Interviewer: The target is a DinB-like domain-containing protein from Staphylococcus saprophyticus: MIKEQFKDSYKLLKKHLKDINESEATFQPDIANNNIKWQLGHLILLNDFLVFETINGDNALKQPVTKYFLWGTSPLNFDGNEPSFEELKLLLDEQFDRIFNNLEEQLKKIEVKQ

The starting minibinder is: MEEEEEEEEEEEEEELLERLKALIAEFRQSIYEIEEMKEEAEGDENLKDAYQSLIEQYERLKDLADAIMRR

Co-folded model of the target and the binder:
Amino acid sequence: MIKEQFKDSYKLLKKHLKDINESEATFQPDIANNNIKWQLGHLILLNDFLVFETINGDNALKQPVTKYFLWGTSPLNFDGNEPSFEELKLLLDEQFDRIFNNLEEQLKKIEVKQ
Amino acid sequence: MEEEEEEEEEEEEEELLERLKALIAEFRQSIYEIEEMKEEAEGDENLKDAYQSLIEQYERLKDLADAIMRR
Repeated sequence: MIKEQFKDSYKLLKKHLKDINESEATFQPDIANNNIKWQLGHLILLNDFLVFETINGDNALKQPVTKYFLWGTSPLNFDGNEPSFEELKLLLDEQFDRIFNNLEEQLKKIEVKQ
Repeated sequence: MEEEEEEEEEEEEEELLERLKALIAEFRQSIYEIEEMKEEAEGDENLKDAYQSLIEQYERLKDLADAIMRR
């Protein structure tokens, strides 16, 4: 079931991010172009585009998330005004609650033409 | 009247399809980038777990986007 798999994956994500602190989240291996913090913000943005904007035709996340985490950005754009990693974890949780409570209804809003 | 509805539906379908394809491409790119970071995180199990769970969430988003495209 897509809904149950989505929920299970989200719960695992919350579990594994719970004990990651800001220093770990901003650690960037030499070969990498970003870090966990950027990837979480990017995930939140893309999740919003997929579920709320694409399926629901509604609500996209606004600044500051789009400023710091949209495609084409990187941690080099961080200037101290970006959300903290803890703030991003809260945003993810709030976003998932909205998705989980309404996922079946949101999926019904998309009609696929045969 | 029927012709106008059909054109609007085609434009909405094309826009939706384009957005879904773009999102899938972004999911794949993010998965690729996180896999590279995970390979460099040998010996740090907390980071490896975080990387893997991010990958899995992007995979589930890709699965959802694929399902929407097939509906």

Designer: All structures and binding outcomes here are computed estimates, and none has been measured.

Interviewer: What does M37W/N46Y do to the binder's affinity?

Designer: It lowers predicted affinity sharply. Binder Met37 lies against the target loop at Pro29, Ala32 and Asn35. Tryptophan also reaches Asn34 and Gln39, and binder Tyr46 settles against target Ile20, but binder Glu40 loses target Pro29. The bulky indole may crowd that loop, though either edit could be responsible.

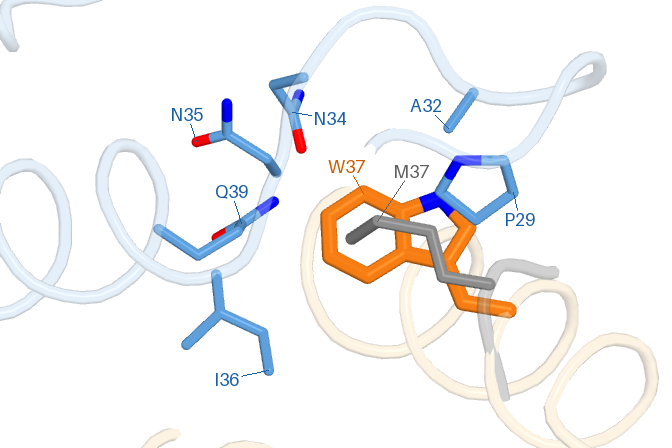
M37W beside target Pro29, Ala32 and Asn35, with the old side chain gray, the new one orange and target residues blue. Dashes in these pictures mark polar contacts in a single prediction; the text follows the consensus of the predictions, so the two can differ.

Interviewer: After L20V/L54A, does the binder attach better?

Designer: No, it is predicted to attach less well. Binder position 20 trades target Thr54 for Leu50. Binder Leu54 rests on target Leu13 and Ile36, which alanine hardly reaches, so hydrophobic surface is probably left poorly covered.

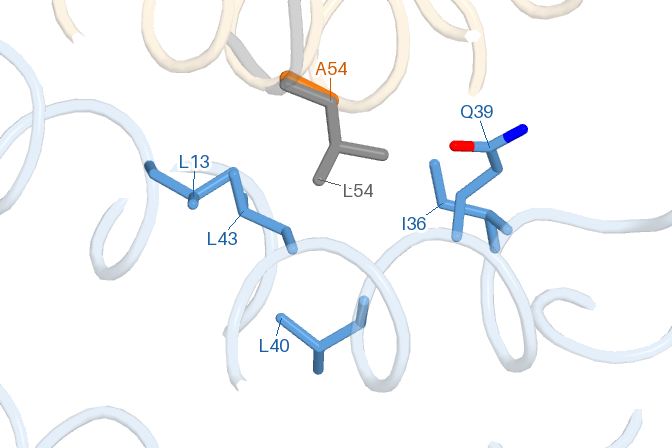
L54A with target Leu13, Ile36 and Leu40.

Interviewer: Would L61M disrupt binding?

Designer: No, it enhances predicted binding, and this mutant becomes the parent sequence. Binder residue 61 keeps target Phe6 and Asn47 while exchanging Leu50 for Leu43 and Leu46. Unbranched, flexible methionine may fit this largely hydrophobic site better than leucine.

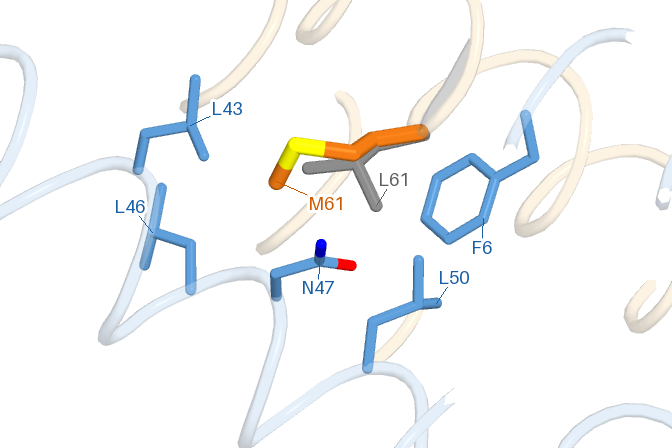
L61M among target Phe6, Leu43, Leu46, Asn47 and Leu50.

Interviewer: Is the binder improved by L54Q/Q57M?

Designer: It appears not; predicted binding worsens greatly. Binder Gln54 hydrogen-bonds to the backbone of target Ile36, but puts an amide beside hydrophobic Leu13. Binder Met57 cannot make glutamine's hydrogen bonds to target Ser9 and the Tyr10 backbone. Polar and greasy groups seem misplaced, and the parent sequence stays.

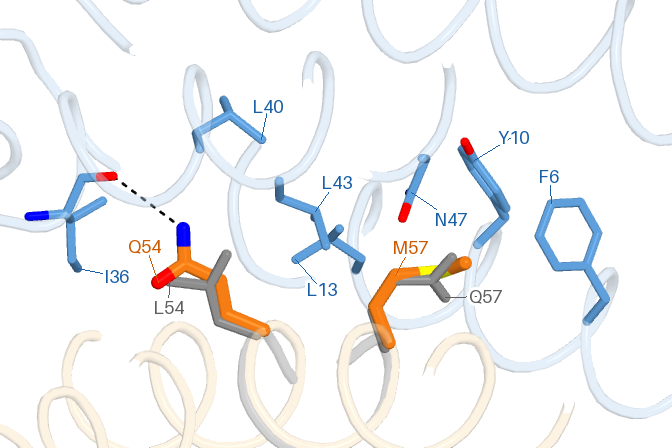
L54Q/Q57M with target Tyr10, Leu13, Ile36 and Leu43.

Interviewer: Is L16T/L23R something I'd regret ordering, binding-wise?

Designer: Probably; modelled binding gets much worse. Binder Thr16 only grazes target Thr54, where leucine made firm contact. Binder Leu23 covers target Phe49 and Leu50, whereas arginine leaves Leu50 and forms a salt bridge with Glu53. That ion pair apparently cannot repay the lost hydrophobic contact.

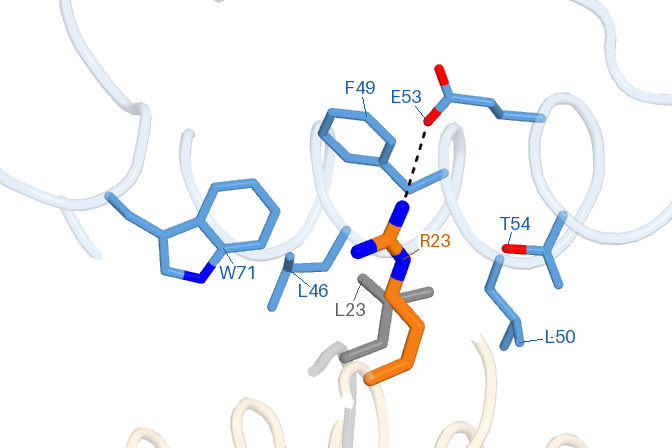
L23R near target Phe49, Leu50 and Glu53.

Interviewer: How does Q57K affect affinity?

Designer: Predicted affinity holds steady, so the parent sequence keeps glutamine. The binder's lysine still hydrogen-bonds to target Ser9, switches its backbone partner from Tyr10 to Phe6, and lies along Leu13 and Leu43. A long side chain with a hydrogen-bonding tip seems sufficient here.

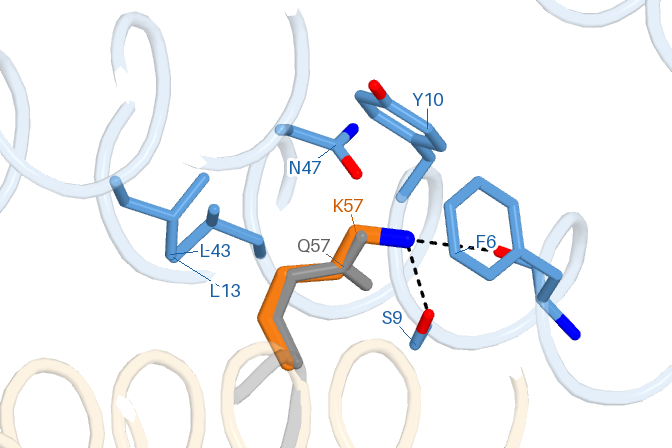
Q57K with target Phe6, Ser9, Tyr10 and Leu13.

Interviewer: Does the binder attach better with N46K/D49K?

Designer: Yes, it is predicted to attach better, and both edits join the parent sequence. Binder Asn46 just brushes target Ile20. Lysine lies against Asp19 and Ile20, hydrogen-bonds to the Asp19 backbone and forms a salt bridge with Glu24. Binder Lys49 retains aspartate's contacts with target His16. Positive charge plausibly suits this acidic patch, although neither edit is isolated.

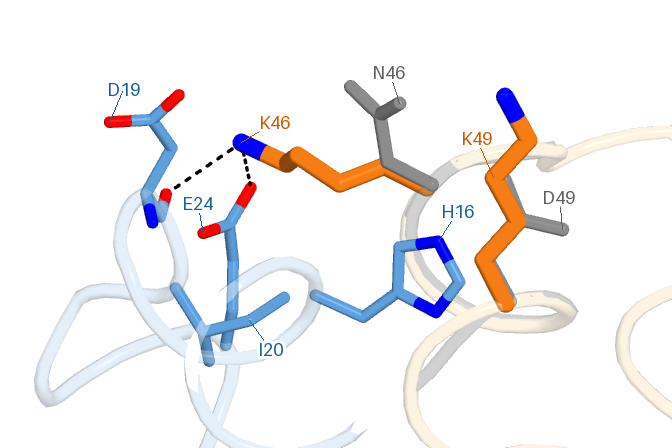
N46K/D49K with target His16, Asp19, Ile20 and Glu24.

Interviewer: Would E33F/L64S disrupt binding?

Designer: Yes, in the prediction it does. Binder Glu33 hydrogen-bonds to target Asn34 and Gln39, which phenylalanine cannot do. Binder Leu64 sits against target Ile2 and Leu50, while small, polar serine scarcely meets them. Either loss could explain the decline.

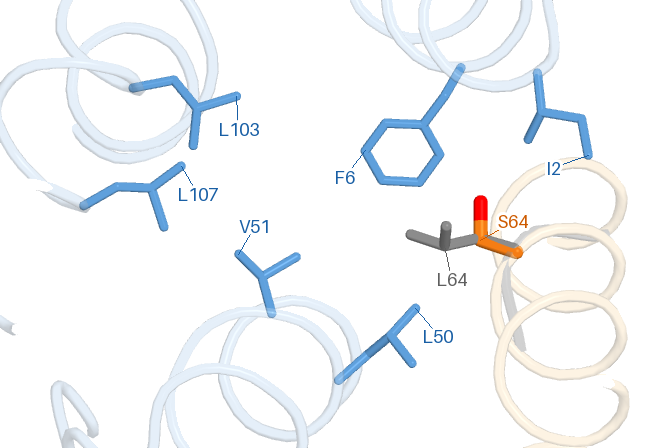
L64S near target Ile2, Phe6 and Leu50.

Interviewer: Is L47K/E56P an improvement?

Designer: It appears not; computed binding is far worse. Binder Lys47 makes closer contact than leucine with target Glu24, Phe27 and Ile36, and position 56 remains marginal to target Ser9. Those contacts don't explain the drop. Proline may distort the binder's second helix, as its Leu54, Gln57 and Met61 all lose contacts.

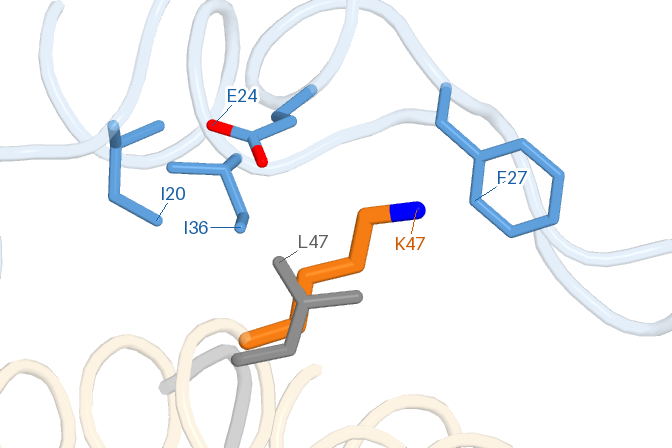
L47K with target Glu24, Phe27 and Ile36.

Interviewer: Would I regret ordering M37F/L54A?

Designer: Probably; predicted binding falls steeply, with no reliable bound arrangement to inspect. The binder replaces Met37, by target Pro29, Ala32 and Asn35, with a rigid ring, and trims Leu54 away from target Leu13 and Ile36. This echoes the earlier aromatic at 37 and alanine at 54, without separating their effects.

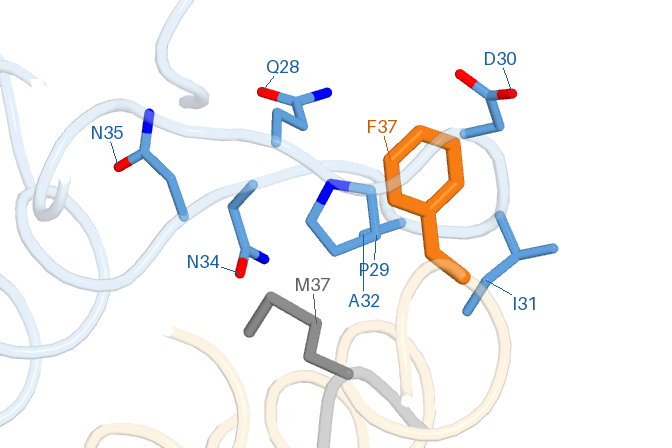
M37F laid onto the parent sequence's pose, near target Pro29, Ala32 and Asn35.

Interviewer: What does E33H/I34N do to affinity?

Designer: It lowers the expected affinity. Binder His33 keeps glutamate's hydrogen bond to target Asn34 but loses the one to Gln39. Binder Asn34 hydrogen-bonds to that glutamine, where isoleucine simply leaned on it. Binder Met37 and Leu54 also lose target Asn35 and Ile36, respectively, suggesting a poorer local fit.

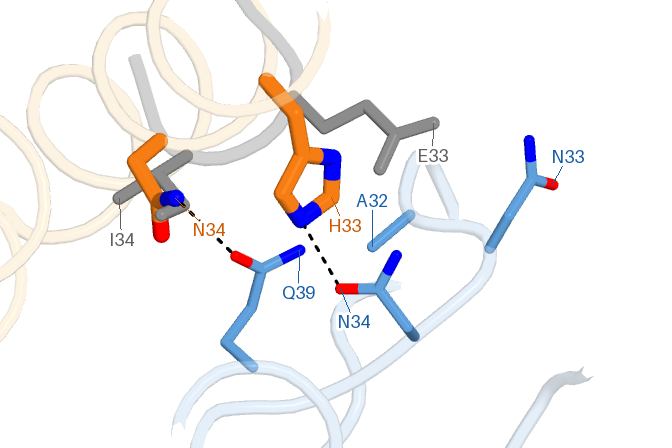
E33H/I34N beside target Asn34 and Gln39.

Interviewer: After R19K/A22F, does the binder attach better?

Designer: Yes, the modelled attachment is better, and both edits enter the parent sequence. Binder Lys19 gives up arginine's hydrogen bond to the target Glu53 backbone, keeps Thr54 and adds Phe49. Binder Ala22 has no consistent partner, whereas phenylalanine meets target Trp71, taking over from binder Glu26. Aromatic contact is a plausible benefit, though the edits come together.

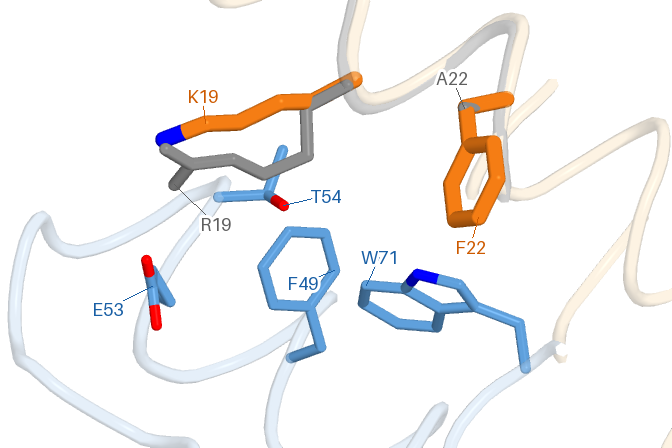
R19K/A22F with target Phe49, Glu53, Thr54 and Trp71.

Interviewer: Would F27Y/Y58N disrupt binding?

Designer: No, predicted binding looks undisturbed, and the parent sequence stays. Binder Asn58 loses tyrosine's hydrogen bonds to target Gln39 and the Leu43 backbone. Binder Tyr27 keeps phenylalanine's contact with target Leu46, leaves Leu50, and hydrogen-bonds to Asn47 and the nearby backbone. The new hydroxyl may compensate for the lost one.

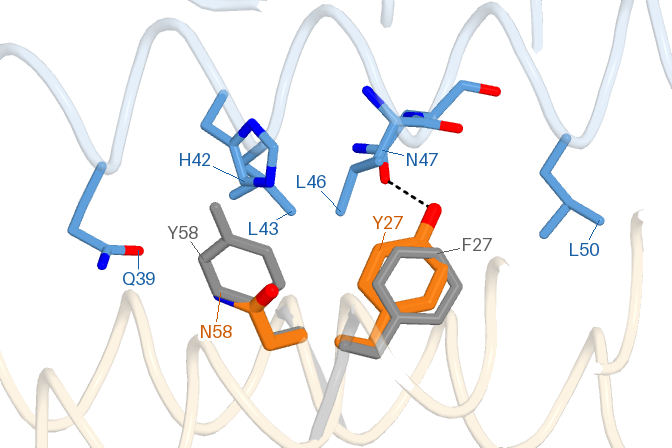
F27Y/Y58N with target Gln39, Leu43, Leu46 and Asn47.

Interviewer: Is the binder improved by I34D/K49E?

Designer: It appears not; predicted binding worsens considerably. Binder Asp34 largely loses isoleucine's contact with target Gln39, while binder Glu49 stays against target His16. Since the starting design already has an acid at 49, I suspect the aspartate, which is also a poor helix former, but charge reversal could contribute.

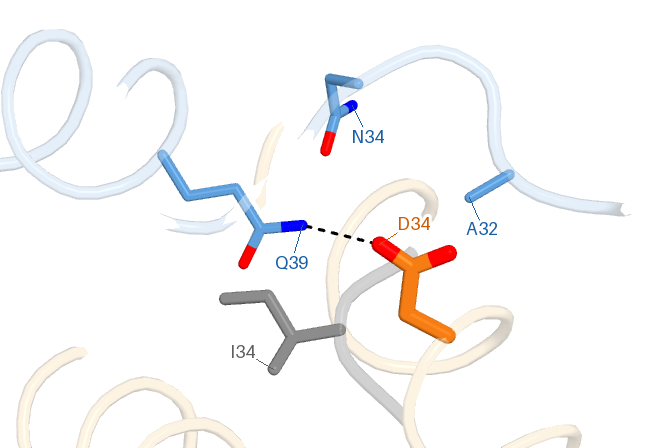
I34D near target Ala32, Asn34 and Gln39.

Interviewer: Is K19Y/F22K an order I'd regret?

Designer: Probably; computed binding gets worse. Binder Tyr19 keeps target Phe49 and Thr54 and adds a hydrogen bond to Glu53. Binder Lys22 still reaches target Trp71, but without an aromatic face, which may be the cost. Binder Glu26 also loses its hydrogen bond to target His42.

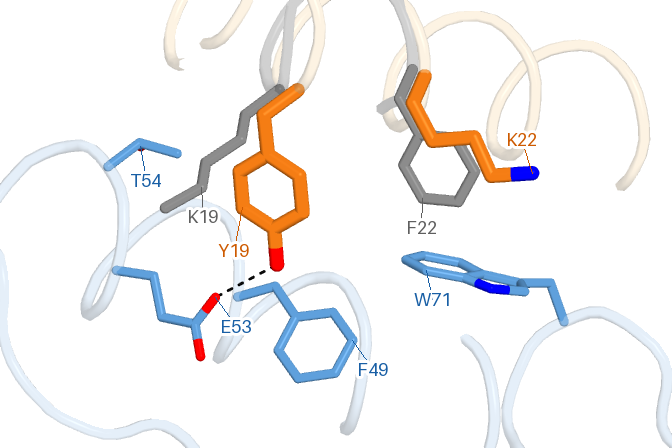
K19Y/F22K with target Phe49, Glu53, Thr54 and Trp71.

Interviewer: What does K19W/Y58N do to affinity?

Designer: It reduces predicted affinity. Binder Trp19 adds target Trp71 and a hydrogen bond to Thr54, yet binder Leu16, Leu23 and Phe27 each lose a contact, perhaps through crowding. Binder Asn58 again gives up tyrosine's hydrogen bonds around target Gln39, this time without Tyr27 to compensate.

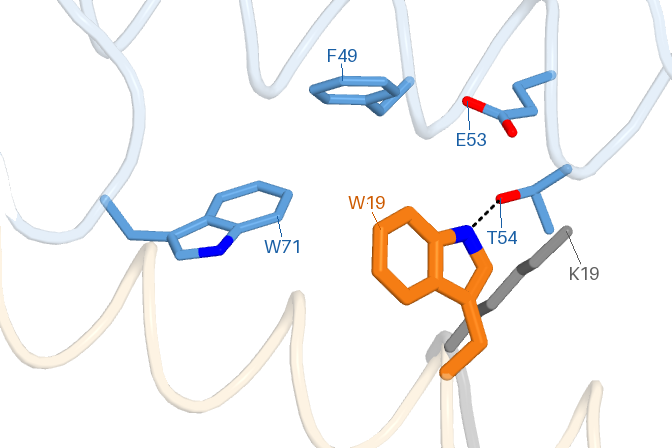
K19W near target Phe49, Thr54 and Trp71.

Interviewer: Does the binder attach better after E33L/A50R?

Designer: No, it is predicted to attach far less well, and no trustworthy complex emerges. Leucine cannot supply binder Glu33's hydrogen bonds to target Asn34 and Gln39. Arginine may be too large where binder Ala50 sits against target Ile20. Both explanations are inferences from the parent sequence's structure.

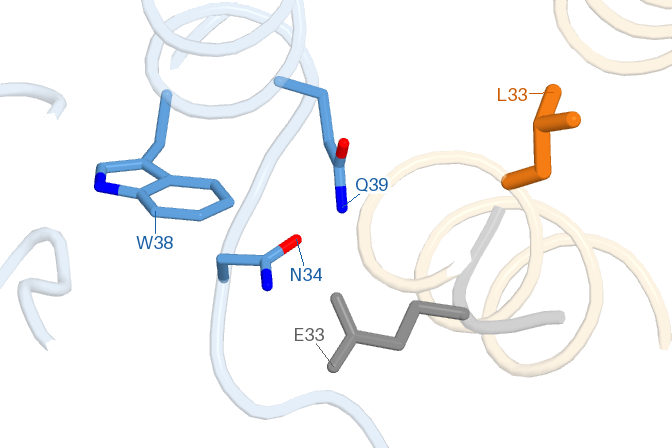
E33L laid onto the parent sequence's pose, near target Asn34, Trp38 and Gln39.

Interviewer: Which design is best overall?

Designer: The one carrying R19K/A22F/N46K/D49K/L61M, predicted to bind far better than the start, with a confidently modelled interface: MEEEEEEEEEEEEEELLEKLKFLIAEFRQSIYEIEEMKEEAEGDEKLKKAYQSLIEQYERMKDLADAIMRR

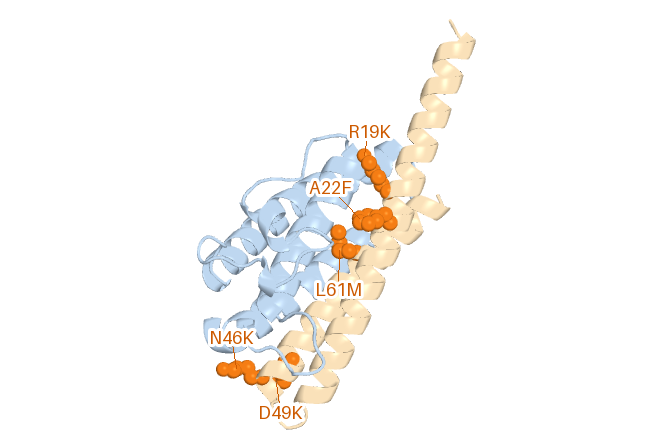
The final complex, with the target pale blue, the binder pale orange and side chains that differ from the start as orange spheres.

Interviewer: What does this target want from a binder?

Designer: The predictions favor hydrophobic coverage from both binder helices: Leu16, Leu20, Leu23 and Phe27 along target Leu46, Phe49, Leu50 and Thr54; Leu54 against target Leu13 and Ile36; flexible Met61 by target Phe6; and Leu64 by target Ile2 and Leu50. Around that core, they favor binder Phe22 at target Trp71, Lys19 at target Phe49, Lys46 at target Glu24 and Lys49 at target His16, with Ile34 and Met37 retained.

They also favor hydrogen-bonding side chains: binder Glu33 for target Asn34 and Gln39, glutamine or lysine at 57 for target Ser9, and Tyr58 for target Gln39, though Asn58 is tolerated alongside Tyr27.

Most evidence comes from paired edits, so individual blame is uncertain. Still, the predictions argue against shrinking the binder's interface leucines or making them polar, replacing Glu33, putting polar residues at 34, aromatics at 19 or 37, or arginine at 50, and placing proline within the second helix.